Designing a nanobody against a Suppressor of fused-like domain

A protein surface that mixes oily side chains, charged groups and exposed backbone poses a chemical problem: a binder must cover the oily parts while replacing the water that it strips from the polar ones. The target here, a Suppressor of fused-like domain-containing protein from Pseudomonadota, spreads such a mixture over helices, strands and loops. All structures and binding effects below are computed, not measured.

Target sequence: MQISDSEKAIARHLETVFGARPRVVVHRQAAEDPFYIGIAHAQDTPSPGLVTLSTIGVSNHPLYQDDGTEFPHTRLEFIASCEAGQESDLAEALFLAATFVGKSRGFACPGIFLHGLIGRFRPASPVPHALLTTPFAYEGLDAVKEFAGRRVSWLLVQAVSADEIDYAQAHSTSALEDVFEEAEIDWTSLDRACAMASR

Starting nanobody: QVQLQESGGGLVQAGGSLRLSCAASGSISRIFEMGWYRQAPGKQRELVAAITSGGSTNYANSVKGRFTISRDNAANTVYLQMNSLKPEDTAVYYCNVLDITSSNELYDYWGQGTQVTVSS

Folding the sequences together gives this model.
Amino acid sequence: MQISDSEKAIARHLETVFGARPRVVVHRQAAEDPFYIGIAHAQDTPSPGLVTLSTIGVSNHPLYQDDGTEFPHTRLEFIASCEAGQESDLAEALFLAATFVGKSRGFACPGIFLHGLIGRFRPASPVPHALLTTPFAYEGLDAVKEFAGRRVSWLLVQAVSADEIDYAQAHSTSALEDVFEEAEIDWTSLDRACAMASR
Amino acid sequence: QVQLQESGGGLVQAGGSLRLSCAASGSISRIFEMGWYRQAPGKQRELVAAITSGGSTNYANSVKGRFTISRDNAANTVYLQMNSLKPEDTAVYYCNVLDITSSNELYDYWGQGTQVTVSS
């Protein structure tokens, strides 16, 4: 396995952000697949009892726009957190998000939905879809950073329900985020209740 | 809106064979993966086999050498040839399609499932 200079720099940055060296697990769909993604695991981050996962290597791949041209400003990595014990499912979800961008040329930015991303690995979850947002809870990952000459942005993968998607599409992603703040949702729970149920 | 139609399940004796098929129809944009998952009573749904639009395959270790996934791109149909069936293969088998819509969003579609029962 060949680790690029940018991947090494990202791993060092994640160690700084998390305050400890994360455990990195390599994911491939099949053993001979040249496409692979590292997923860093940080225990008790951002707080005790939670696990934070970040991709390493999505940014090795161009981010393609709908017209087939490369997005010139940044490349991506994904980040998410969950309760301890849910990280295996979340890692699979992050790997699928990574294949959407790095293998299938999906364009990702804040406000994009990945339908079924969570429910594929947690079928009973009330929040089976994902919204990509800016990583509001992760100081050090909330701005574009340069790693070995490559500009990288992180996107937070946040579990959402179909009703929450409907709300965001009817109003805005910003309006949905305001609802989440008002309801004080547990944004790290892959099994949380839909915020629209109380409205 | 994508509809998945599964067929080919049923009862078979151990050592026998079945062929599952799943046809995807409706508002299909760009399917990048099709596959088969299974769920036995009291167990979590697990991958059986997946195939990309380019023909790359992935198999669960428990089925390697016995099952073969293939697809007909013109018909948007995925097949699972299941040979040397064992009682442990008894489960509901679900077709799965990953589609990237024209609005550049991922959709994860699932069939209703087809029962496969392998008698000892």
């Amino acid at each position: 396995m060949q680790i690029s200079d940018s991947e090494k720099a990202i791993a060092r940055h994640l160690e700084t952000v998390f305050g400890a060296r994360p455990r990195v697990v390599v994911h491939r769909q099949a053993a001979e697949d040249p496409f692979y993604i590292g997923i860093a695991h940080a225990q008790d981050t951002p707080s005790p009892g939670l696990v934070t996962l970040s991709t390493i290597g999505v940014s090795n791949h161009p981010l393609y726009q709908d017209d087939g041209t490369e997005f010139p400003h940044t490349r991506l990595e994904f980040i998410a957190s969950c309760e301890a014990g849910q990280e295996s499912d979340l890692a699979e979800a992050l790997f699928l998000a990574a294949t959407f961008v790095g293998k299938s040329r999906g364009f990702a930015c804040p406000g994009i939905f990945l339908h079924g991303l969570i429910g594929r690995f947690r079928p009973a979850s009330p929040v089976p879809h994902a919204l990509l947002t800016t990583p509001f809870a992760y100081e050090g990952l909330d701005a574009v950073k340069e790693f070995a000459g490559r500009r990288v942005s992180w996107l937070l993968v946040q579990a959402v329900s179909a009703d929450e998607i409907d709300y965001a599409q009817a109003h805005s992603t910003s309006a949905l985020e305001d609802v989440f703040e008002e309801a004080e949702i547990d944004w790290t729970s892959l099994d949380r209740a839909c915020a629209m149920a109380s409205r | 809106q994508v509809q998945l139609q599964e067929s080919g399940g049923g009862l078979v004796q151990a050592g026998g064979s079945l062929r599952l098929s799943c046809a995807a129809s409706g508002s299909i944009s760009r399917i990048f993966e099709m596959g088969w998952y299974r769920q036995a009573p009291g167990k979590q749904r697990e991958l059986v086999a997946a195939i990309t639009s380019g023909g790359s395959t992935n198999y669960a270790n428990s089925v390697k050498g016995r099952f073969t996934i293939s697809r007909d791109n013109a018909a948007n149909t995925v097949y699972l040839q299941m040979n040397s069936l064992k009682p442990e293969d008894t489960a509901v088998y679900y077709c799965n399609v990953l589609d990237i819509t024209s609005s550049n969003e991922l959709y994860d579609y699932w069939g209703q499932g087809t029962q496969v029962t392998v008698s000892s």

Residues are numbered sequentially along each chain, not by an antibody scheme. Every edit is to the nanobody, whose binding loops are CDR1, CDR2 and CDR3. Each variant is built on the running best and compared with it. The first running best is the starting design, which cannot be placed on the target with confidence.

1. Q: Could Asn58Gly give the binder a tighter predicted hold on the target? A: No, a looser one. The edit removes a polar CDR2 side chain and makes the backbone more flexible. Neither design has a reliable pose, so contacts cannot explain the decline. The starting design stays.

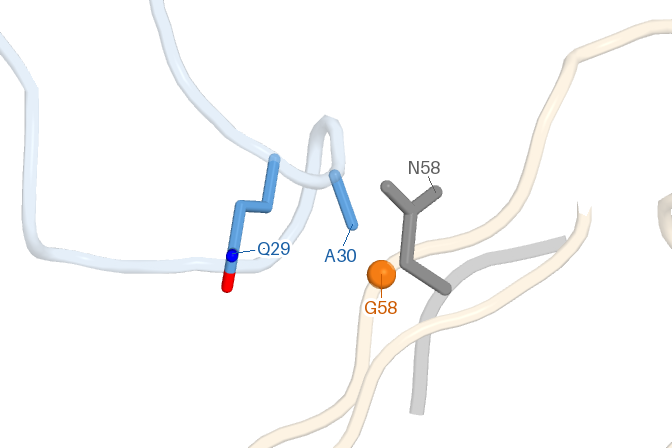
Asn58Gly is shown with target Gln29 and Ala30, with the old side chain gray, the new one orange and target residues blue. These views use one predicted model apiece and draw its polar contacts as dashes; the discussion ignores those that don't recur across predictions.

2. Q: What are Thr52Ser and Glu105Arg predicted to do to binding? A: They enhance it, and a credible pose emerges. In CDR2, Ser52 grazes target Gln29. In CDR3, Arg105 lies against target Phe107, an aromatic ring that plausibly suits arginine's flat, positive end. Neither edit is tested alone here, and both are carried forward in the new running best.

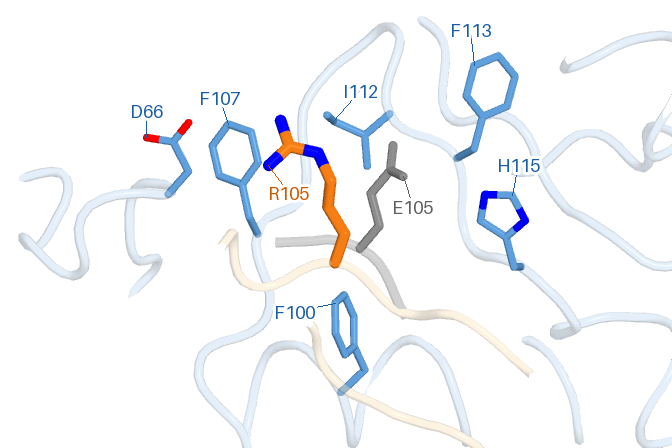
Glu105Arg is shown with target Asp66, Phe100, Phe107, Ile112, Phe113 and His115.

3. Q: Do Ser52Thr, Asn96Thr and Asp108Ala leave predicted binding unchanged? A: No, it goes down. In the running best, binder Ser52 brushes target Gln29, while in CDR3 Asn96 brushes target Arg120 and Asp108 rests on target His115 and Gly116. The variant's placement is uncertain, and no single edit can be blamed. All are dropped.

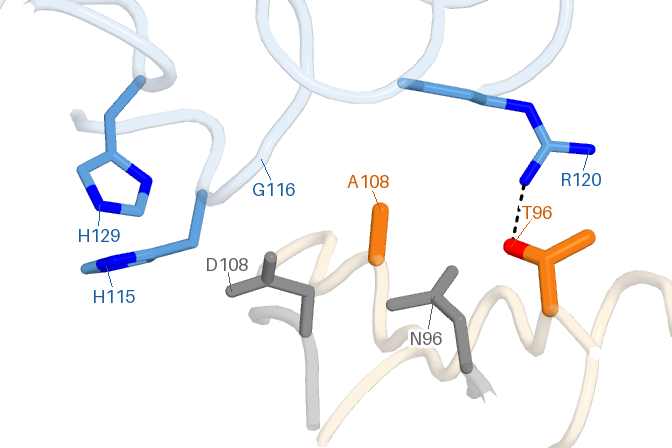
Asp108Ala and Asn96Thr are shown with target His115, Gly116, Arg120 and His129.

4. Q: Do Ser102Pro and Ser103Asp make this a better binder in the model? A: No, a much worse one, with no dependable pose. Before these CDR3 edits, Ser102 has no lasting contact and Ser103 lightly touches target Asp66 and Phe107. A new negative charge near Asp66 could be repelled, though the proline's effect cannot be separated out. The running best stands.

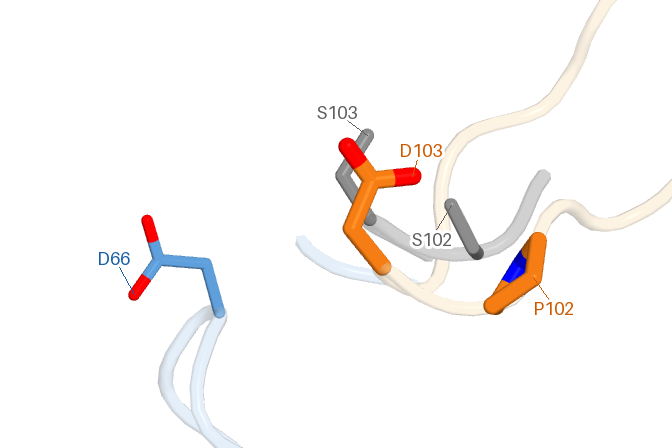
Ser103Asp and Ser102Pro are shown with target Asp66.

5. Q: Would the variant with Arg105Glu and Asp108Gly be preferred over the running best? A: No, the running best is predicted to bind far better. The variant gives up the arginine lying on target Phe107 and the aspartate resting on target His115 and Gly116, and its pose becomes unreliable. Restoring a negative charge near target Asp66 may contribute. Neither edit is kept.

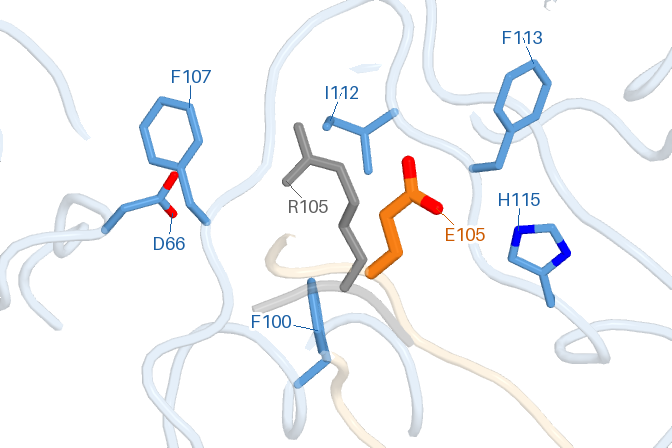
Arg105Glu is shown with target Asp66, Phe100, Phe107, Ile112, Phe113 and His115.

6. Q: Could Ser52Thr, Ser53Gly and Ser102Pro tighten the predicted hold? A: Yes, greatly. The edited residues themselves touch little: Thr52 still grazes target Gln29, position 53 in CDR2 still has no lasting contact, and Pro102 just reaches target Asp66. Nearby in CDR3, however, binder Asn104 now sits against target Gly106, and binder Arg105 forms a salt bridge with Asp66. Proline may steady the loop in a useful shape, but the credit belongs to the group. All three edits enter the running best.

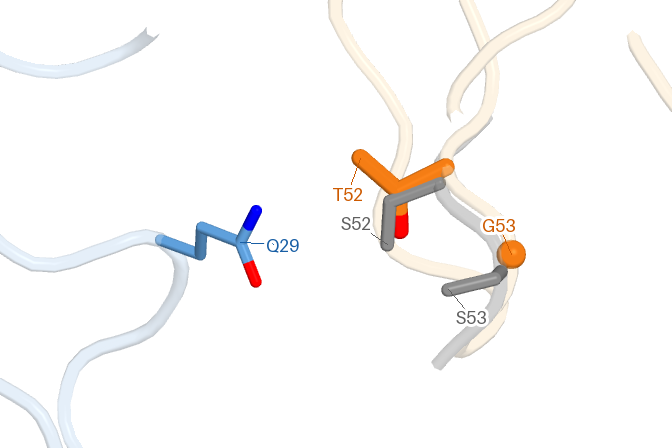
Ser52Thr and Ser53Gly are shown with target Gln29.

7. Q: What do Arg30Phe, Thr52Pro and Ser103Val do to modelled binding? A: They impair it severely. In the running best, CDR1's Arg30 hydrogen-bonds to the backbone of target Ser104, which phenylalanine's side chain cannot do. Binder Thr52 has only light contact with target Gln29, as does Ser103 with target Asp66 and Phe107. The variant finds no clear placement, and the lost bond is only one possible cause. The edits are discarded.

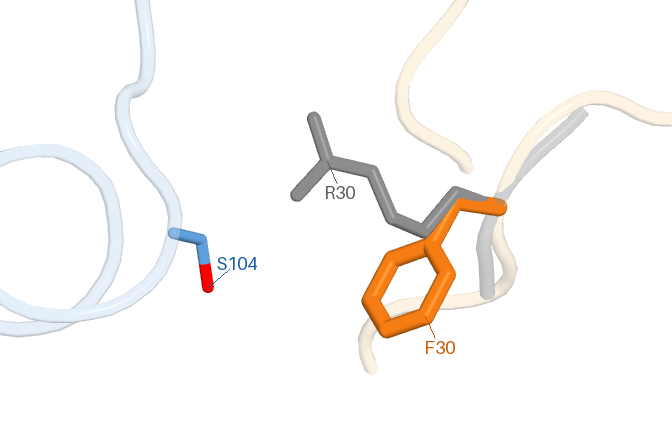
Arg30Phe is shown with target Ser104, with the variant laid onto the earlier design's pose.

8. Q: Does Arg105Ser leave predicted binding unchanged? A: No, it falls sharply, and the pose is no longer trustworthy. Binder Arg105 both pairs with the charge of target Asp66 and covers target Phe107. Serine is short and neutral, so it probably can do neither job. This lone edit shows how much the design depends on the arginine, which stays.

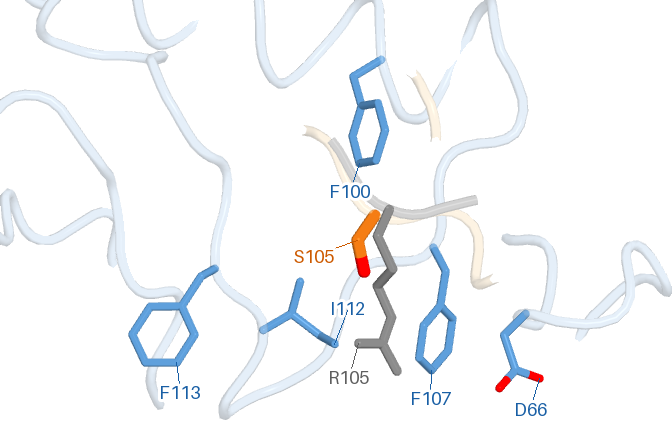
Arg105Ser is shown with target Asp66, Phe100, Phe107, Ile112 and Phe113.

9. Q: Are Asn58Tyr and Asp108Gly expected to make a better binder? A: No, a far worse one. Binder Asn58 skims target Arg120, whereas Tyr58 finds no steady partner. Gly108 trades the aspartate's contact with target His115 and Gly116 for a backbone-to-backbone hydrogen bond with His115, and framework Gln44 loses its contact with target Ala124. The new bond evidently does not offset the costs, and neither edit is retained.

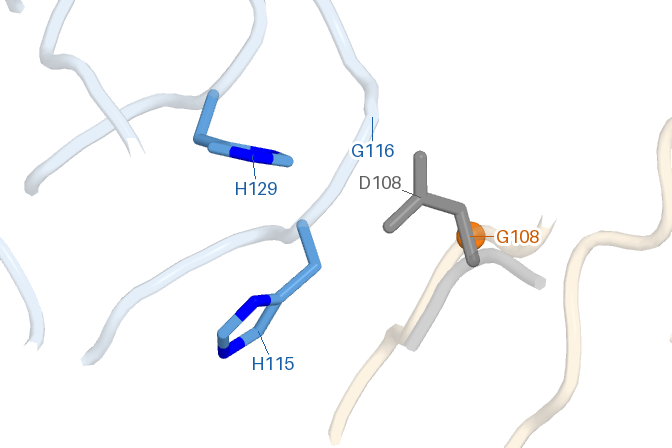
Asp108Gly is shown with target His115, Gly116 and His129.

10. Q: Would the variant with Glu33Tyr, Arg105Ser and Tyr107Gly be preferred for engaging the target? A: No, the running best is predicted to bind much better. The edits remove CDR1's salt bridge from Glu33 to target Arg120, the hold of Arg105 on target Asp66 and Phe107, and the CDR3 ring that leans on target His115. No convincing pose remains. Arg105Ser is very damaging alone, so little can be concluded about the others. None is kept.

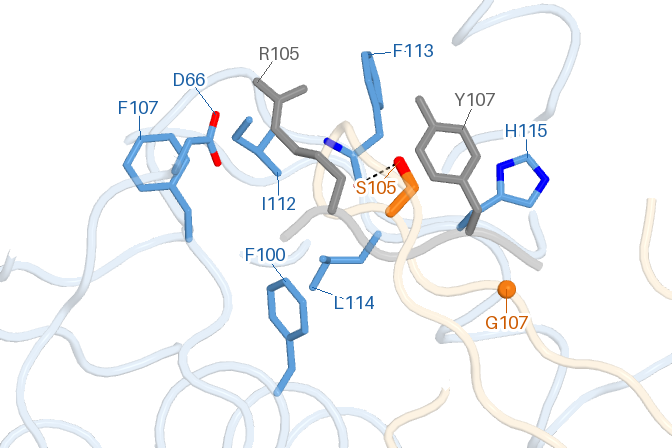
Arg105Ser and Tyr107Gly are shown with target Asp66, Phe100, Phe107, Ile112, Phe113, Leu114 and His115.

11. Q: Could Phe32Tyr, Ala50Arg and Arg105Lys give a tighter hold in the model? A: No, a much looser one. CDR1's Phe32 nestles against the target's helical Leu96, Thr99, Phe100 and Ser104. Tyr32 adds a hydrogen bond to Thr99 but loses Phe100 and Ser104. In CDR2, where Ala50 grazes target Arg120, Arg50 reaches target Phe121 but brings a like charge close to Arg120. Lys105 keeps target Phe107 yet lacks the salt bridge to Asp66. Any of these could be costly, and the running best stands.

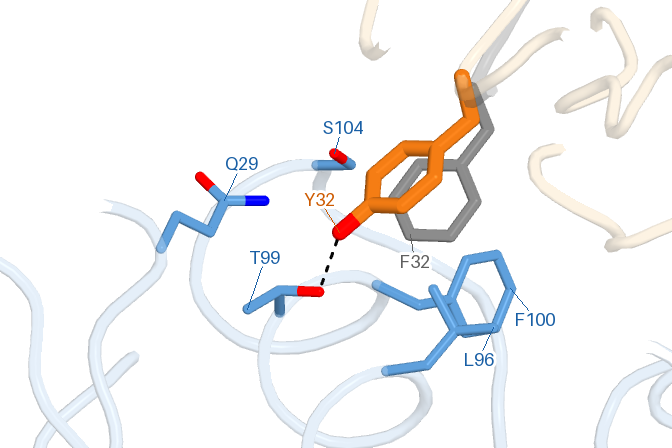
Phe32Tyr is shown with target Gln29, Leu96, Thr99, Phe100 and Ser104.

12. Q: What is the predicted effect of Leu98Gly and Asp108Ser on binding? A: They weaken it greatly, leaving the pose in doubt. Beforehand, CDR3's Leu98 lightly touches target Leu96, His115 and Gly116, and binder Asp108 rests on the latter two. Glycine could leave a gap or slacken the loop, but this variant alone cannot separate the edits. It is set aside.

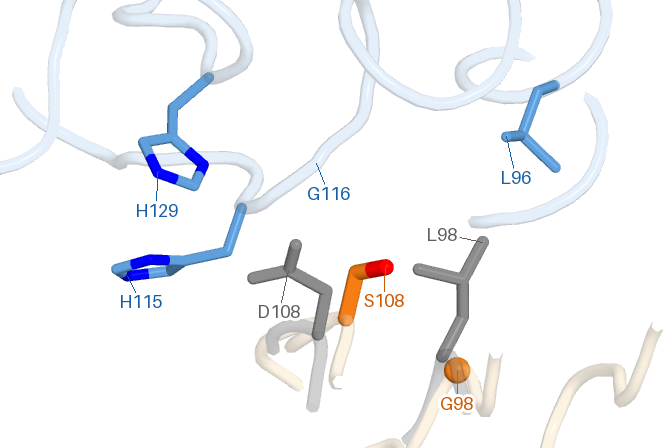
Asp108Ser and Leu98Gly are shown with target Leu96, His115, Gly116 and His129.

13. Q: Does Asp108Ser by itself leave computed binding unchanged? A: No, it goes up. Ser108 stays against target His115, though no longer Gly116, and the backbone of binder Leu106 gains a hydrogen bond to His115. Framework Tyr37 loses its hydrogen bond to the backbone of target Arg120. A smaller, neutral side chain may let CDR3 settle more closely here. The result also points to Leu98Gly as the harmful edit in variant 12. Asp108Ser joins the running best.

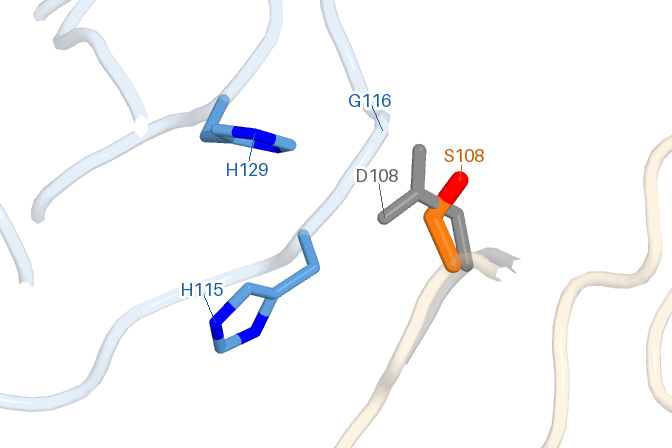
Asp108Ser is shown with target His115, Gly116 and His129.

14. Q: Do Phe32Met, Leu98Trp and Tyr107Phe make a better predicted binder? A: No, a far worse one. Met32 keeps target Leu96 and Phe100 but loses Thr99 and Ser104. Bulky Trp98 presses on target Leu96 and Arg120, and binder Phe107 still meets target His115. Binder Tyr37 gains a hydrogen bond to Arg120, but Glu33 no longer lies against that residue, and Leu106's hydrogen bond and Ser108's contact with His115 both disappear. The tryptophan may crowd its neighbours, though it is not tested alone. All three edits are dropped.

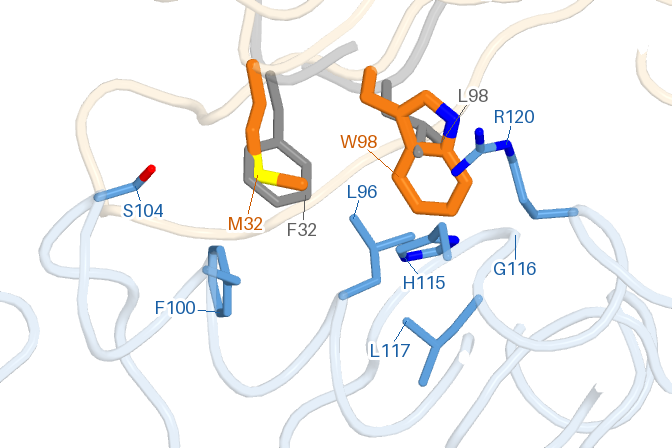
Phe32Met and Leu98Trp are shown with target Leu96, Phe100, Ser104, His115, Gly116, Leu117 and Arg120.

15. Q: Would the variant with Glu33Ser and Asn104Leu be preferred over the running best? A: No, it is predicted to bind far less well and cannot be placed reliably. Serine cannot make Glu33's salt bridge to target Arg120. Binder Asn104 hydrogen-bonds to the backbone of target Asp66, sits against Gly106 and pairs backbone to backbone with target Phe107. Leucine is similar in size, but its oily side chain may suit this polar spot poorly. The edits share the blame, and neither is kept.

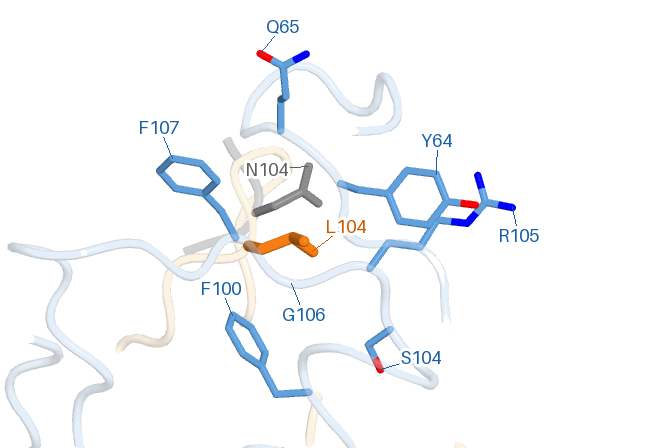
Asn104Leu is shown with target Tyr64, Gln65, Phe100, Ser104, Arg105, Gly106 and Phe107, with the variant laid onto the earlier design's pose.

16. Q: Could Glu33Asn tighten the modelled hold? A: No, it loosens it. Glu33 lies along target Arg120 and pairs with its charge, whereas the shorter, neutral Asn33 only brushes Arg120 and target Leu96. Binder Tyr37 gains contact with Arg120 and a hydrogen bond to its backbone, and binder Ser56 bonds to the backbone of target Gln29. These gains apparently fail to replace the salt bridge, so glutamate stays.

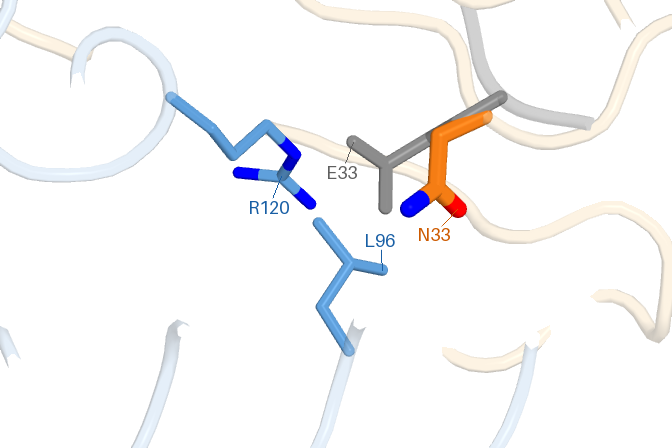
Glu33Asn is shown with target Leu96 and Arg120.

17. Q: What is Tyr107His predicted to do to binding? A: It impairs it severely, and the pose becomes uncertain. Binder Tyr107 leans on target His115. Histidine's smaller, more polar ring may cover that residue less well or support CDR3 poorly, though this contact alone hardly explains so large a loss. Tyrosine stays.

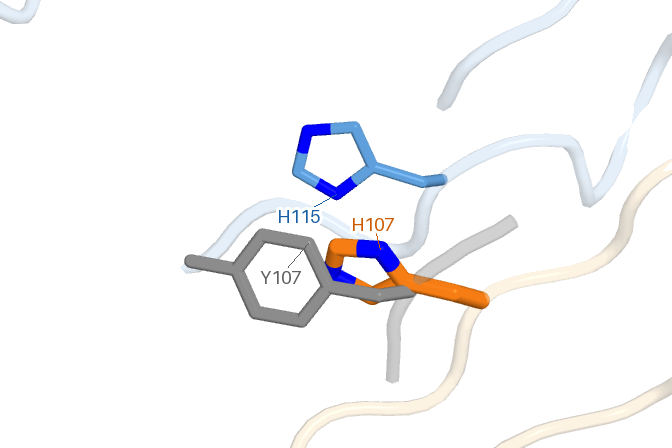
Tyr107His is shown with target His115.

The overall best is variant 13, which differs from the start by Ser53Gly, Ser102Pro, Glu105Arg and Asp108Ser, with position 52 back at threonine. It is predicted to bind far better than the starting design, and its interface is modelled with confidence.

Final nanobody: QVQLQESGGGLVQAGGSLRLSCAASGSISRIFEMGWYRQAPGKQRELVAAITGGGSTNYANSVKGRFTISRDNAANTVYLQMNSLKPEDTAVYYCNVLDITPSNRLYSYWGQGTQVTVSS

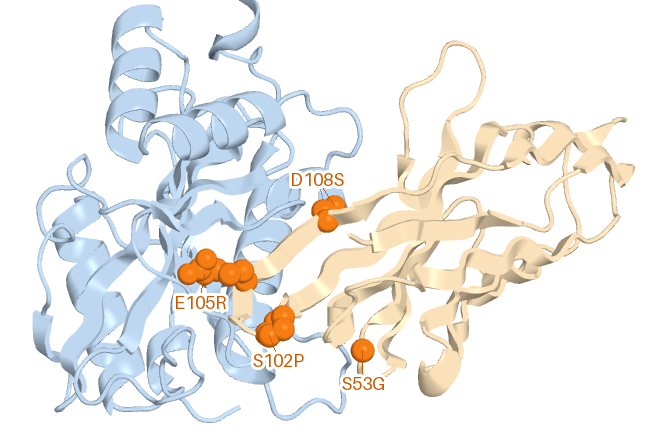
The whole final complex is shown with the target pale blue, the binder pale orange and the side chains that differ from the start as orange spheres.

What does this target want from a binder? The predictions favor opposite charges at two places: arginine at binder position 105, which pairs with target Asp66 while covering target Phe107 and Ile112, and glutamate at position 33, facing target Arg120. Around target His115 they favor tyrosine at binder position 107 and a small, neutral serine at 108, with Leu98 retained.

Other contacts are supported by the modelled structure but not by isolated edits. Binder Phe32, Ile100 and Leu106 supply hydrophobic cover around target Phe100. Binder Arg30, Asn104 and Leu106 hydrogen-bond to the target's backbone, and framework Tyr37, Gln44 and Arg45 rest on target Pro123 and Ala124. Gly53 and Pro102 are favored only as part of a group.

The predictions argue most directly against serine at binder position 105, asparagine at 33, histidine at 107 and glycine at 98. More tentatively, they disfavor a positive charge beside target Arg120, a negative charge beside target Asp66, and trading established packing or a salt bridge for a new hydrogen bond.